How can one binder suit a surface where acidic side chains lie beside hydrophobic ones? Carboxylates give up water reluctantly unless they gain polar partners, while nonpolar groups need a close fit. Such is this site on the plasmid maintenance system killer protein of Terriglobus roseus. No binding measurements enter here: every structure and outcome is predicted.

Target sequence: MTWARLAINCAAAEQVNLSLTRVALHATVEGVIGSFRHAGLEKFFKSGSKAGIQPAHASRLELQLGVLNAAEGPEDMAVPGWKLHALQGKLRGHYAVSVNGNWRMVFAFDGTDAILVDYSDYH

Starting nanobody sequence: QVKLEESGGGSVQAGGSLRLSCAASGHIYRFSIMGWFRQVPGKEREGVARILRAFGTTWYADSVRDRFTISQDNAKNTVYLQMNSLKLEDTAIYYCTLRQAYIGGRYSGSYVWGQGTQVTVSS

Structure prediction before any mutation:
Amino acid sequence: MTWARLAINCAAAEQVNLSLTRVALHATVEGVIGSFRHAGLEKFFKSGSKAGIQPAHASRLELQLGVLNAAEGPEDMAVPGWKLHALQGKLRGHYAVSVNGNWRMVFAFDGTDAILVDYSDYH
Amino acid sequence: QVKLEESGGGSVQAGGSLRLSCAASGHIYRFSIMGWFRQVPGKEREGVARILRAFGTTWYADSVRDRFTISQDNAKNTVYLQMNSLKLEDTAIYYCTLRQAYIGGRYSGSYVWGQGTQVTVSS
């Protein structure tokens, strides 16, 4: 199976975590959310069920998941007010956006697919 | 179903400018990303620029940054690509694209493609 190419990313070379390169994306590869670490968030994404998330976060999570599912890379999550940032340590290569209060959505990318999507209270 | 119609392509001398337009018809969810890919015959398509329509955030390939500007008129469901300081290597077929997704899995992150419009830069 032949797959997507990384986008070329010279403008983002000034951003330490964008990597390094974005080669041109191959038009035949669909970017989607490929995996979740958080089962309740996955159920919310797939079915709309709020049972595994805080219901008060549902509107924000819907926006963030909708953008993430359409995104070609982490820079597409750089929405004003979401406080996109790269994570360090054990989560190097992951990014976070703010949901509400201390709650964050965490994710990484494998090509154009968002992966390991998580939703947790940051304490 | 969504249809995309590009216009504004043509021939121009190096150093010149062109403005491409892409009008979308049909239902477009607010979590959509519209943008432009280009393809030189015999090569793979490459991403040029994109805009997250709900928030207006943009991305550019490094080869076009500072020369090309993507913008939108949401009232007309139209995106524009202003191409300045055109170079011979910008000669390609330019395709408008749309990606969108919806909670509940009803829509995938696949691209909708326009028919393409030729841009030819000559010396």
């Amino acid at each position: 199976m032949t797959w997507a190419r990384l986008a070329i990313n010279c403008a983002a070379a000034e951003q330490v975590n964008l990597s390094l390169t974005r080669v041109a994306l191959h038009a035949t590869v669909e970017g989607v959310i490929g995996s979740f670490r958080h089962a309740g968030l996955e159920k919310f994404f797939k079915s709309g069920s709020k049972a595994g998330i805080q219901p008060a976060h549902a509107s924000r999570l819907e926006l963030q998941l909708g953008v993430l599912n359409a995104a070609e890379g982490p820079e597409d999550m750089a929405v004003p007010g979401w406080k996109l940032h790269a994570l360090q340590g054990k989560l190097r290569g992951h990014y976070a956006v703010s949901v509400n209060g201390n709650w964050r959505m965490v994710f990484a990318f494998d090509g154009t697919d968002a992966i390991l999507v998580d939703y947790s209270d940051y304490h | 179903q969504v249809k995309l119609e590009e216009s504004g392509g043509g021939s121009v001398q190096a150093g010149g400018s062109l403005r491409l337009s892409c009008a979308a018809s049909g239902h477009i969810y607010r979590f959509s990303i519209m943008g432009w890919f280009r393809q030189v015959p015999g090569k793979e398509r490459e991403g040029v620029a994109r805009i997250l329509r709900a928030f207006g955030t943009t991305w550019y390939a490094d080869s076009v940054r500072d020369r090309f500007t993507i913008s939108q008129d949401n009232a007309k469901n139209t995106v524009y690509l202003q191409m300045n300081s055109l170079k011979l290597e910008d000669t390609a077929i330019y395709y408008c694209t749309l990606r969108q997704a919806y909670i509940g899995g009803r829509y995938s992150g696949s691209y909708v493609w326009g028919q393409g419009t030729q841009v030819t830069v000559s010396s």

Numbering runs sequentially along each chain, without an antibody scheme. Each trial makes one or two swaps in the parent, the best design so far, within its binding loops CDR1, CDR2 and CDR3.

What does glutamate in place of Tyr102, in CDR3, do? Computed binding goes up, and the swap is kept. Neither residue holds a steady contact with the target, so although the binder shifts its pose, the contacts leave the gain unexplained.

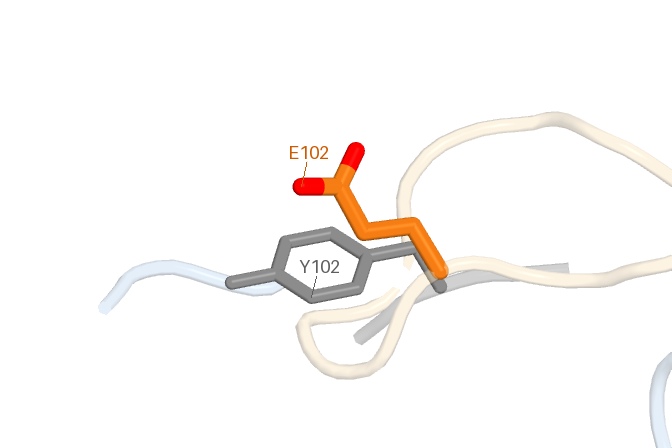
Glutamate (orange) in place of Tyr102 (gray), with no target residue, blue in these close-ups, near enough to draw. In every panel, a dashed line is a polar contact in that particular model; the text counts only contacts that most of the models share.

How does glutamate fare in place of Arg50, in CDR2? The variant is expected to be a far weaker binder, and the parent stays. Arg50 forms salt bridges with the target's Glu72, Glu75 and Asp76, whereas the variant has no reliable pose. Putting a negative charge beside three others probably turns attraction into repulsion.

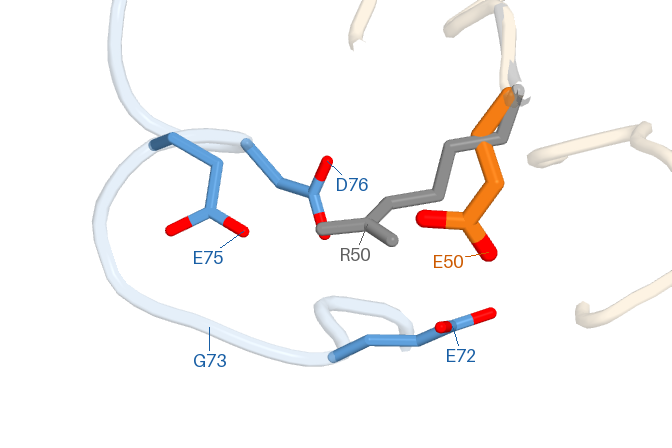
Glutamate in place of Arg50, with target Glu72, Glu75 and Asp76.

What about glutamate in place of Ile33, in CDR1? Computed binding goes down sharply, and the swap is dropped. Ile33 rests against the target's Ala70 and Asp76; with glutamate, the binder cannot be placed with confidence. The likely cost is lost nonpolar packing, plus a carboxylate close to that aspartate.

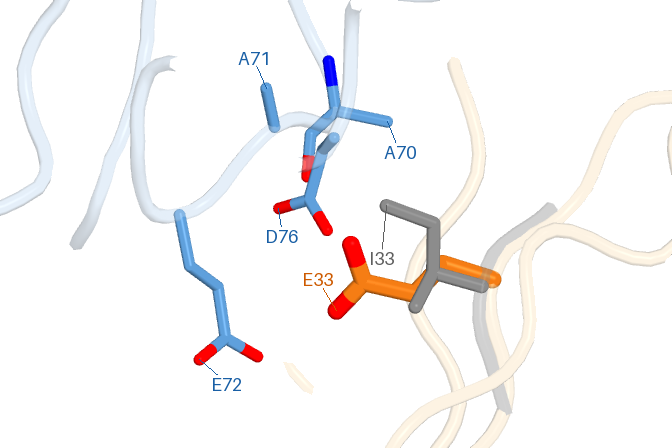
Glutamate in place of Ile33, with target Ala70, Glu72 and Asp76.

What follows from aspartate in place of Gly105, in CDR3? This design is expected to be a stronger binder and becomes the parent. The glycine's backbone hydrogen bond to target Phe45 disappears, and aspartate finds no lasting partner. However, the pose shifts and binder Arg99 gains a hydrogen bond to the backbone of target Thr112, so the benefit may be indirect.

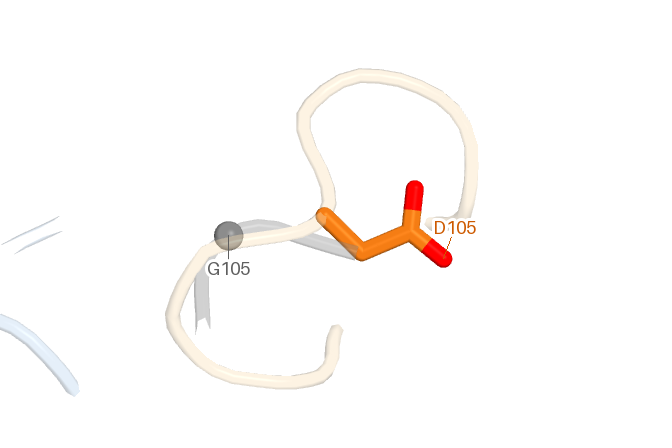
Aspartate in place of Gly105, with no target residue near enough to draw.

What happens with methionine in place of Arg99, in CDR3? Computed binding falls a long way, so arginine stays. It hydrogen-bonds to the target backbone at Gly31, Ala70, Ala71 and Thr112, and lies against Gly31 and Glu72. Methionine is also long, but its side chain cannot donate those bonds, which may be why no dependable pose emerges.

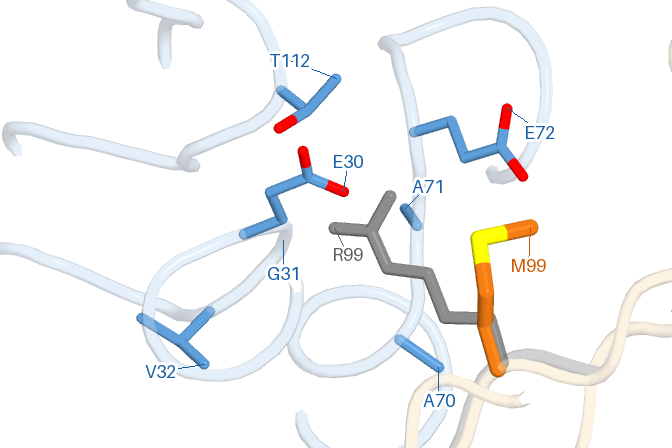
Methionine in place of Arg99, with target Gly31, Ala70, Ala71 and Thr112.

How does the design respond to glycine in place of Ser110, in CDR3? Computed binding goes down, and the parent stands. Serine only grazes target Thr28, and in the shifted pose glycine only grazes target Trp3. Such faint contacts do not explain the loss.

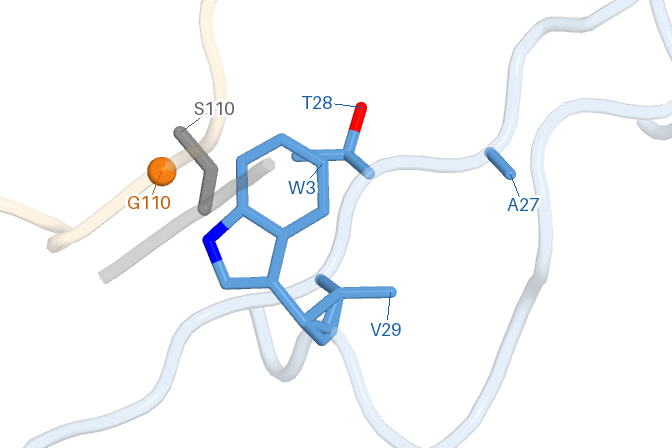
Glycine in place of Ser110, with target Trp3 and Thr28.

What does asparagine do in place of Arg99? The result is expected to be a weaker binder and is set aside. Of arginine's hydrogen bonds to the target backbone, asparagine retains only that to Ala70. The pose moves, and binder Arg50 and Ile103 lose their packing against target Glu72 and Gly66, respectively. The loss is milder than with methionine, suggesting that hydrogen bonding matters more here than length alone.

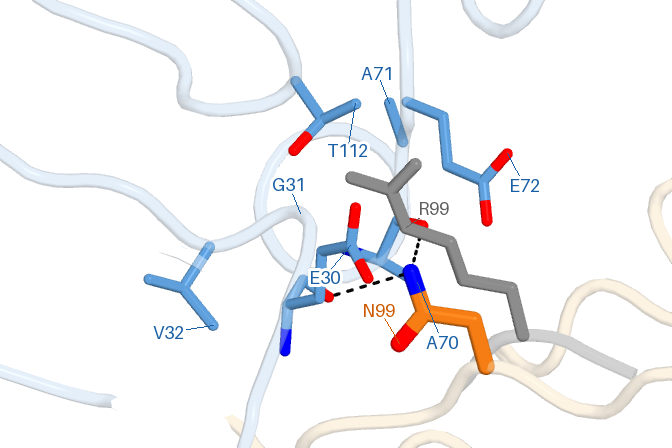
Asparagine in place of Arg99, with target Gly31, Ala70, Ala71 and Thr112.

And serine in place of Glu102? Computed binding goes down, so glutamate remains. Both hydrogen-bond to target Asn69 through their own backbone. As the pose shifts, binder Arg99 gains a salt bridge to target Glu72 but loses packing against Gly31 and its bond to Ala71, while binder Arg50 stops packing against Glu72. Glutamate's advantage over both serine and tyrosine may lie in how it seats the loop.

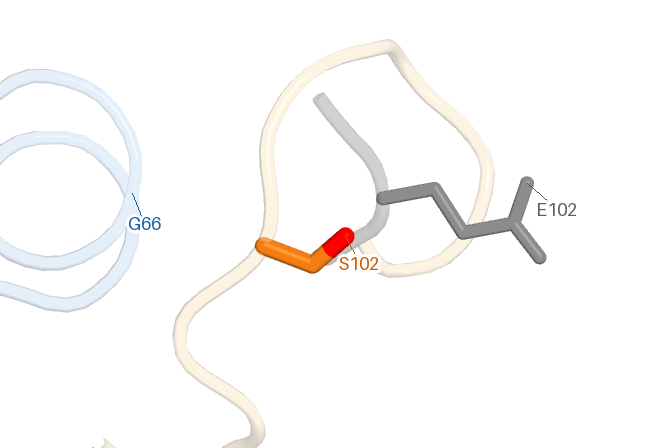
Serine in place of Glu102, with target Gly66.

What comes of tyrosine in place of Phe31, in CDR1? A weaker binder is expected, and the swap is discarded. Either ring lies against the target's Leu63, Gly66 and Val67, though the pose shifts. The added hydroxyl may be poorly accommodated on this nonpolar stretch of helix, but the contacts do not show the cause.

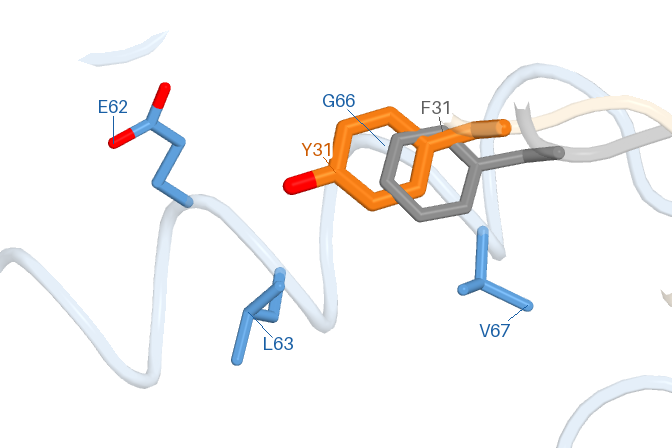
Tyrosine in place of Phe31, with target Leu63, Gly66 and Val67.

What if leucine in place of Ala54, in CDR2, comes with phenylalanine in place of Gly104, in CDR3? Computed binding goes up greatly, and both swaps join the parent. Where glycine merely brushes target Phe45 and Lys46, phenylalanine settles against Phe44, Ser47, Gly48 and Glu62 and makes a backbone-to-backbone hydrogen bond with Phe45. Binder Leu54 lightly touches target Leu63, where alanine has no steady contact.

In the new pose, binder Arg30 gains a salt bridge to target Glu62, while binder Arg99 and Ile103 let go of target Gly31 and Gly66, respectively. The new ring looks like the larger contribution, but this trial cannot separate the swaps.

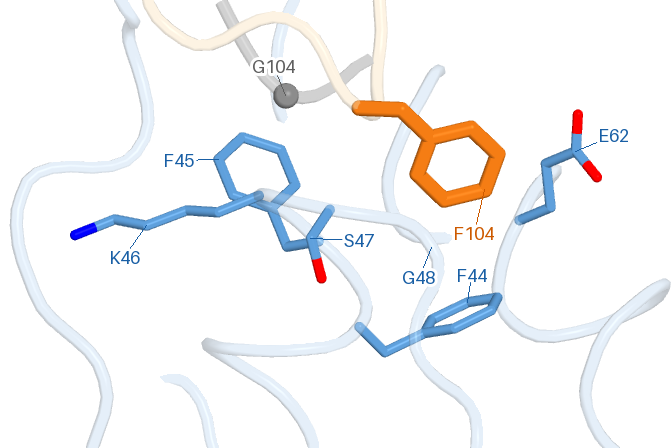
Phenylalanine in place of Gly104, with target Phe44, Phe45, Ser47, Gly48 and Glu62.

How do leucine in place of Phe31 and isoleucine in place of Val112, in CDR3, fare together? The pair is expected to give a much weaker binder, and neither is kept. Leucine still meets target Leu63 and Gly66 but misses Val67, and binder position 112 has no steady contact either way. Binder Arg30 also loses its salt bridge, and binder Arg99 its bond to the backbone of target Thr112. Poorer coverage of the helix is a plausible cause, though the second swap may contribute.

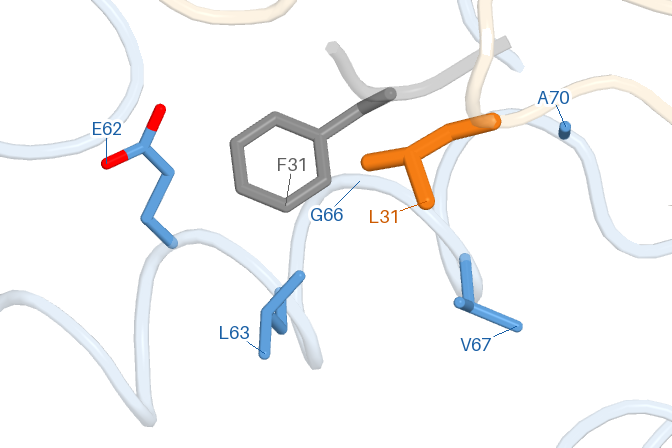
Leucine in place of Phe31, with target Leu63, Gly66 and Val67.

What is the effect of arginine in place of Tyr111, in CDR3? Computed binding goes down, leaving the parent unchanged. Tyrosine's hydrogen bond to target Glu72 gives way to a salt bridge, and a backbone hydrogen bond forms with target Thr28. Yet binder Arg50 loses its own bridge to Glu72, and binder Arg99 its bonds to target Ala70 and Ala71. The newcomer seems to compete with arginines that are already well placed.

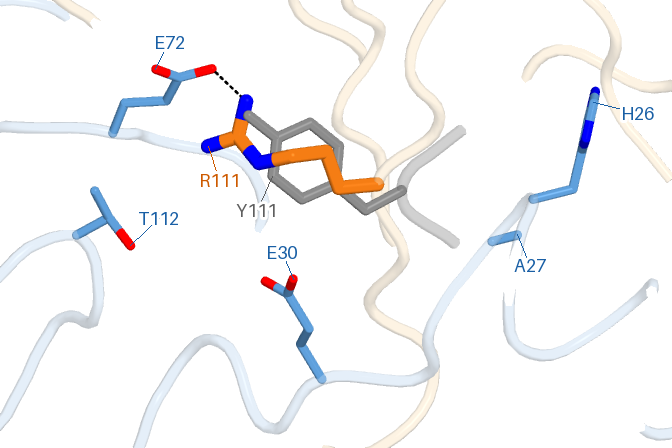
Arginine in place of Tyr111, with target Ala27, Glu30 and Glu72.

What about threonine in place of Phe104 together with valine in place of Tyr111? This variant is expected to be a weaker binder and is dropped. Threonine keeps none of phenylalanine's steady contacts, and valine trades the hydrogen bond to target Glu72 for packing against Glu30. Binder Phe55 gains contact with target Leu63, but binder Arg99 loses its bonds to target Thr112. Either swap could be responsible.

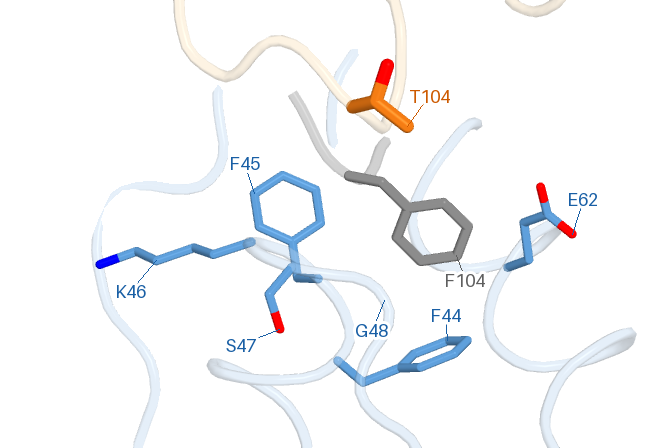
Threonine in place of Phe104, with target Phe44, Phe45 and Glu62.

Where do tyrosine in place of Arg50 and leucine in place of Ile103, in CDR3, lead? Computed binding drops steeply, and the parent holds. In the parent, Arg50 pairs with the acidic cluster and Ile103 fits against target Phe45, Glu62 and Leu65; the variant has no trustworthy pose. Losing the positive charge would fit the earlier glutamate result at position 50, although leucine's different branching may also matter.

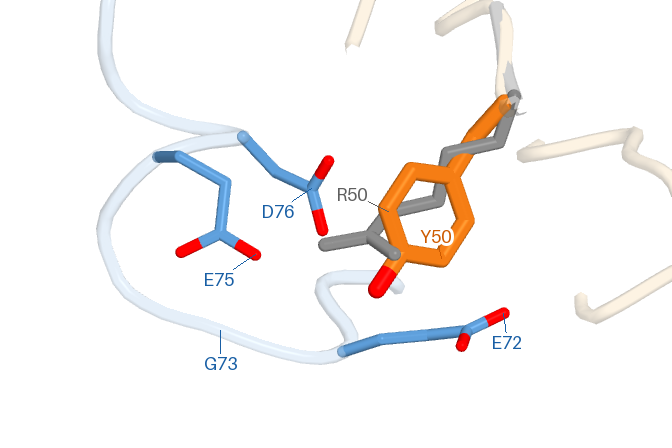
Tyrosine in place of Arg50, with target Glu72, Glu75 and Asp76.

How does leucine do in place of Phe55, in CDR2? It is expected to make a weaker binder, so phenylalanine stays. The ring covers target Val67, Val79 and Trp82. Leucine keeps the latter two but exchanges Val67 for Leu63, and binder Arg50 loses packing against target Asp76. A broad aromatic face probably fits this hydrophobic patch better.

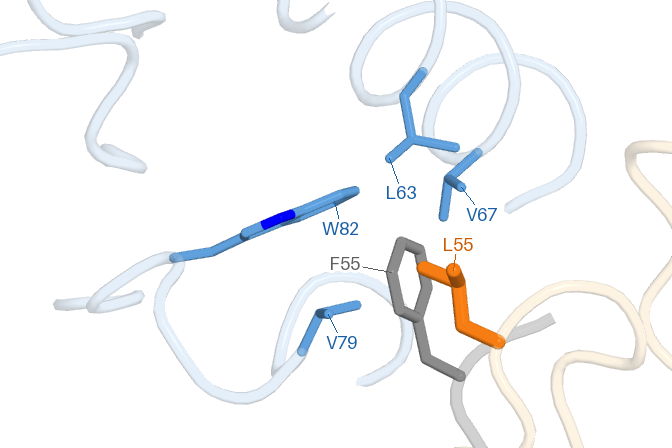
Leucine in place of Phe55, with target Leu63, Val67, Val79 and Trp82.

What happens with asparagine in place of Gly109, in CDR3? Computed binding stays about level, and the swap is not adopted. Glycine skims target Thr28, Val29 and Glu30. In a shifted pose, asparagine hydrogen-bonds to target Gly31 and Asn69 and leans on Val32, while binder Arg99 loses a bond to target Thr112. New hydrogen bonds replace bonds to water, so they may bring little net gain.

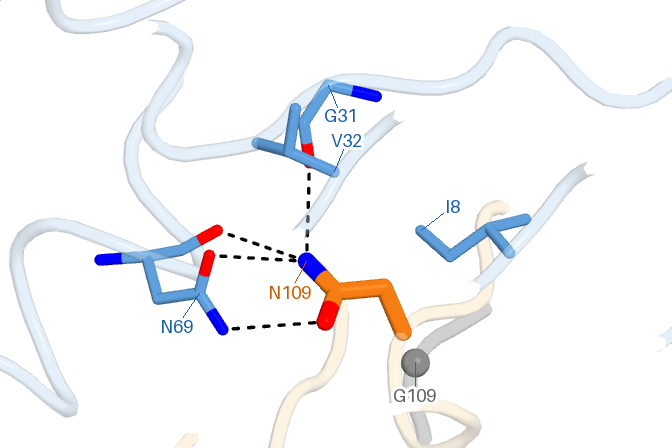
Asparagine in place of Gly109, with target Gly31, Val32 and Asn69.

And what does serine do in place of Phe104? Computed binding goes down, and the parent is retained. The ring's packing and the backbone bond to target Phe45 give way to a glancing contact with target Lys46. Since binder Leu54 is still present, this trial indicates that Phe104 contributes in its own right.

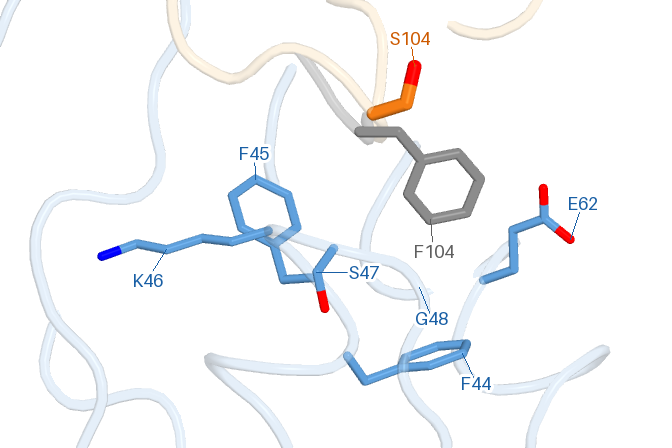
Serine in place of Phe104, with target Phe44, Phe45, Lys46 and Glu62.

The best design overall carries Leu54, Glu102, Phe104 and Asp105. It is expected to be a far stronger binder than the start, and its interface is modelled with confidence.

Final sequence: QVKLEESGGGSVQAGGSLRLSCAASGHIYRFSIMGWFRQVPGKEREGVARILRLFGTTWYADSVRDRFTISQDNAKNTVYLQMNSLKLEDTAIYYCTLRQAEIFDRYSGSYVWGQGTQVTVSS

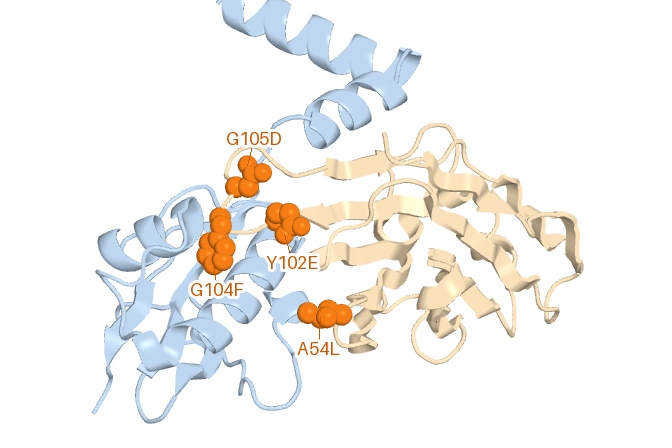
The final complex, with the target pale blue, the binder pale orange and side chains that differ from the start as orange spheres.

What, then, does this target want? The predictions favor two binder arginines with different jobs: one at 50 to pair with target Glu72, Glu75 and Asp76, and one at 99 to donate hydrogen bonds to the target backbone at Ala70, Ala71 and Thr112. They favor phenylalanine at binder positions 31 and 55, over the target's hydrophobic surface from Leu63 and Val67 to Val79 and Trp82, and at binder position 104, beside target Phe44 and Phe45. In support, the binder does best in these models with nonpolar Ile33, hydrogen-bonding Tyr111, and acidic residues at 102 and 105, whose side chains have no steady target partner.

The predictions argue against acids facing the acidic cluster, against shrinking the phenylalanines or adding a hydroxyl at 31, and against an extra arginine at 111. A new contact is best judged together with whatever it displaces elsewhere.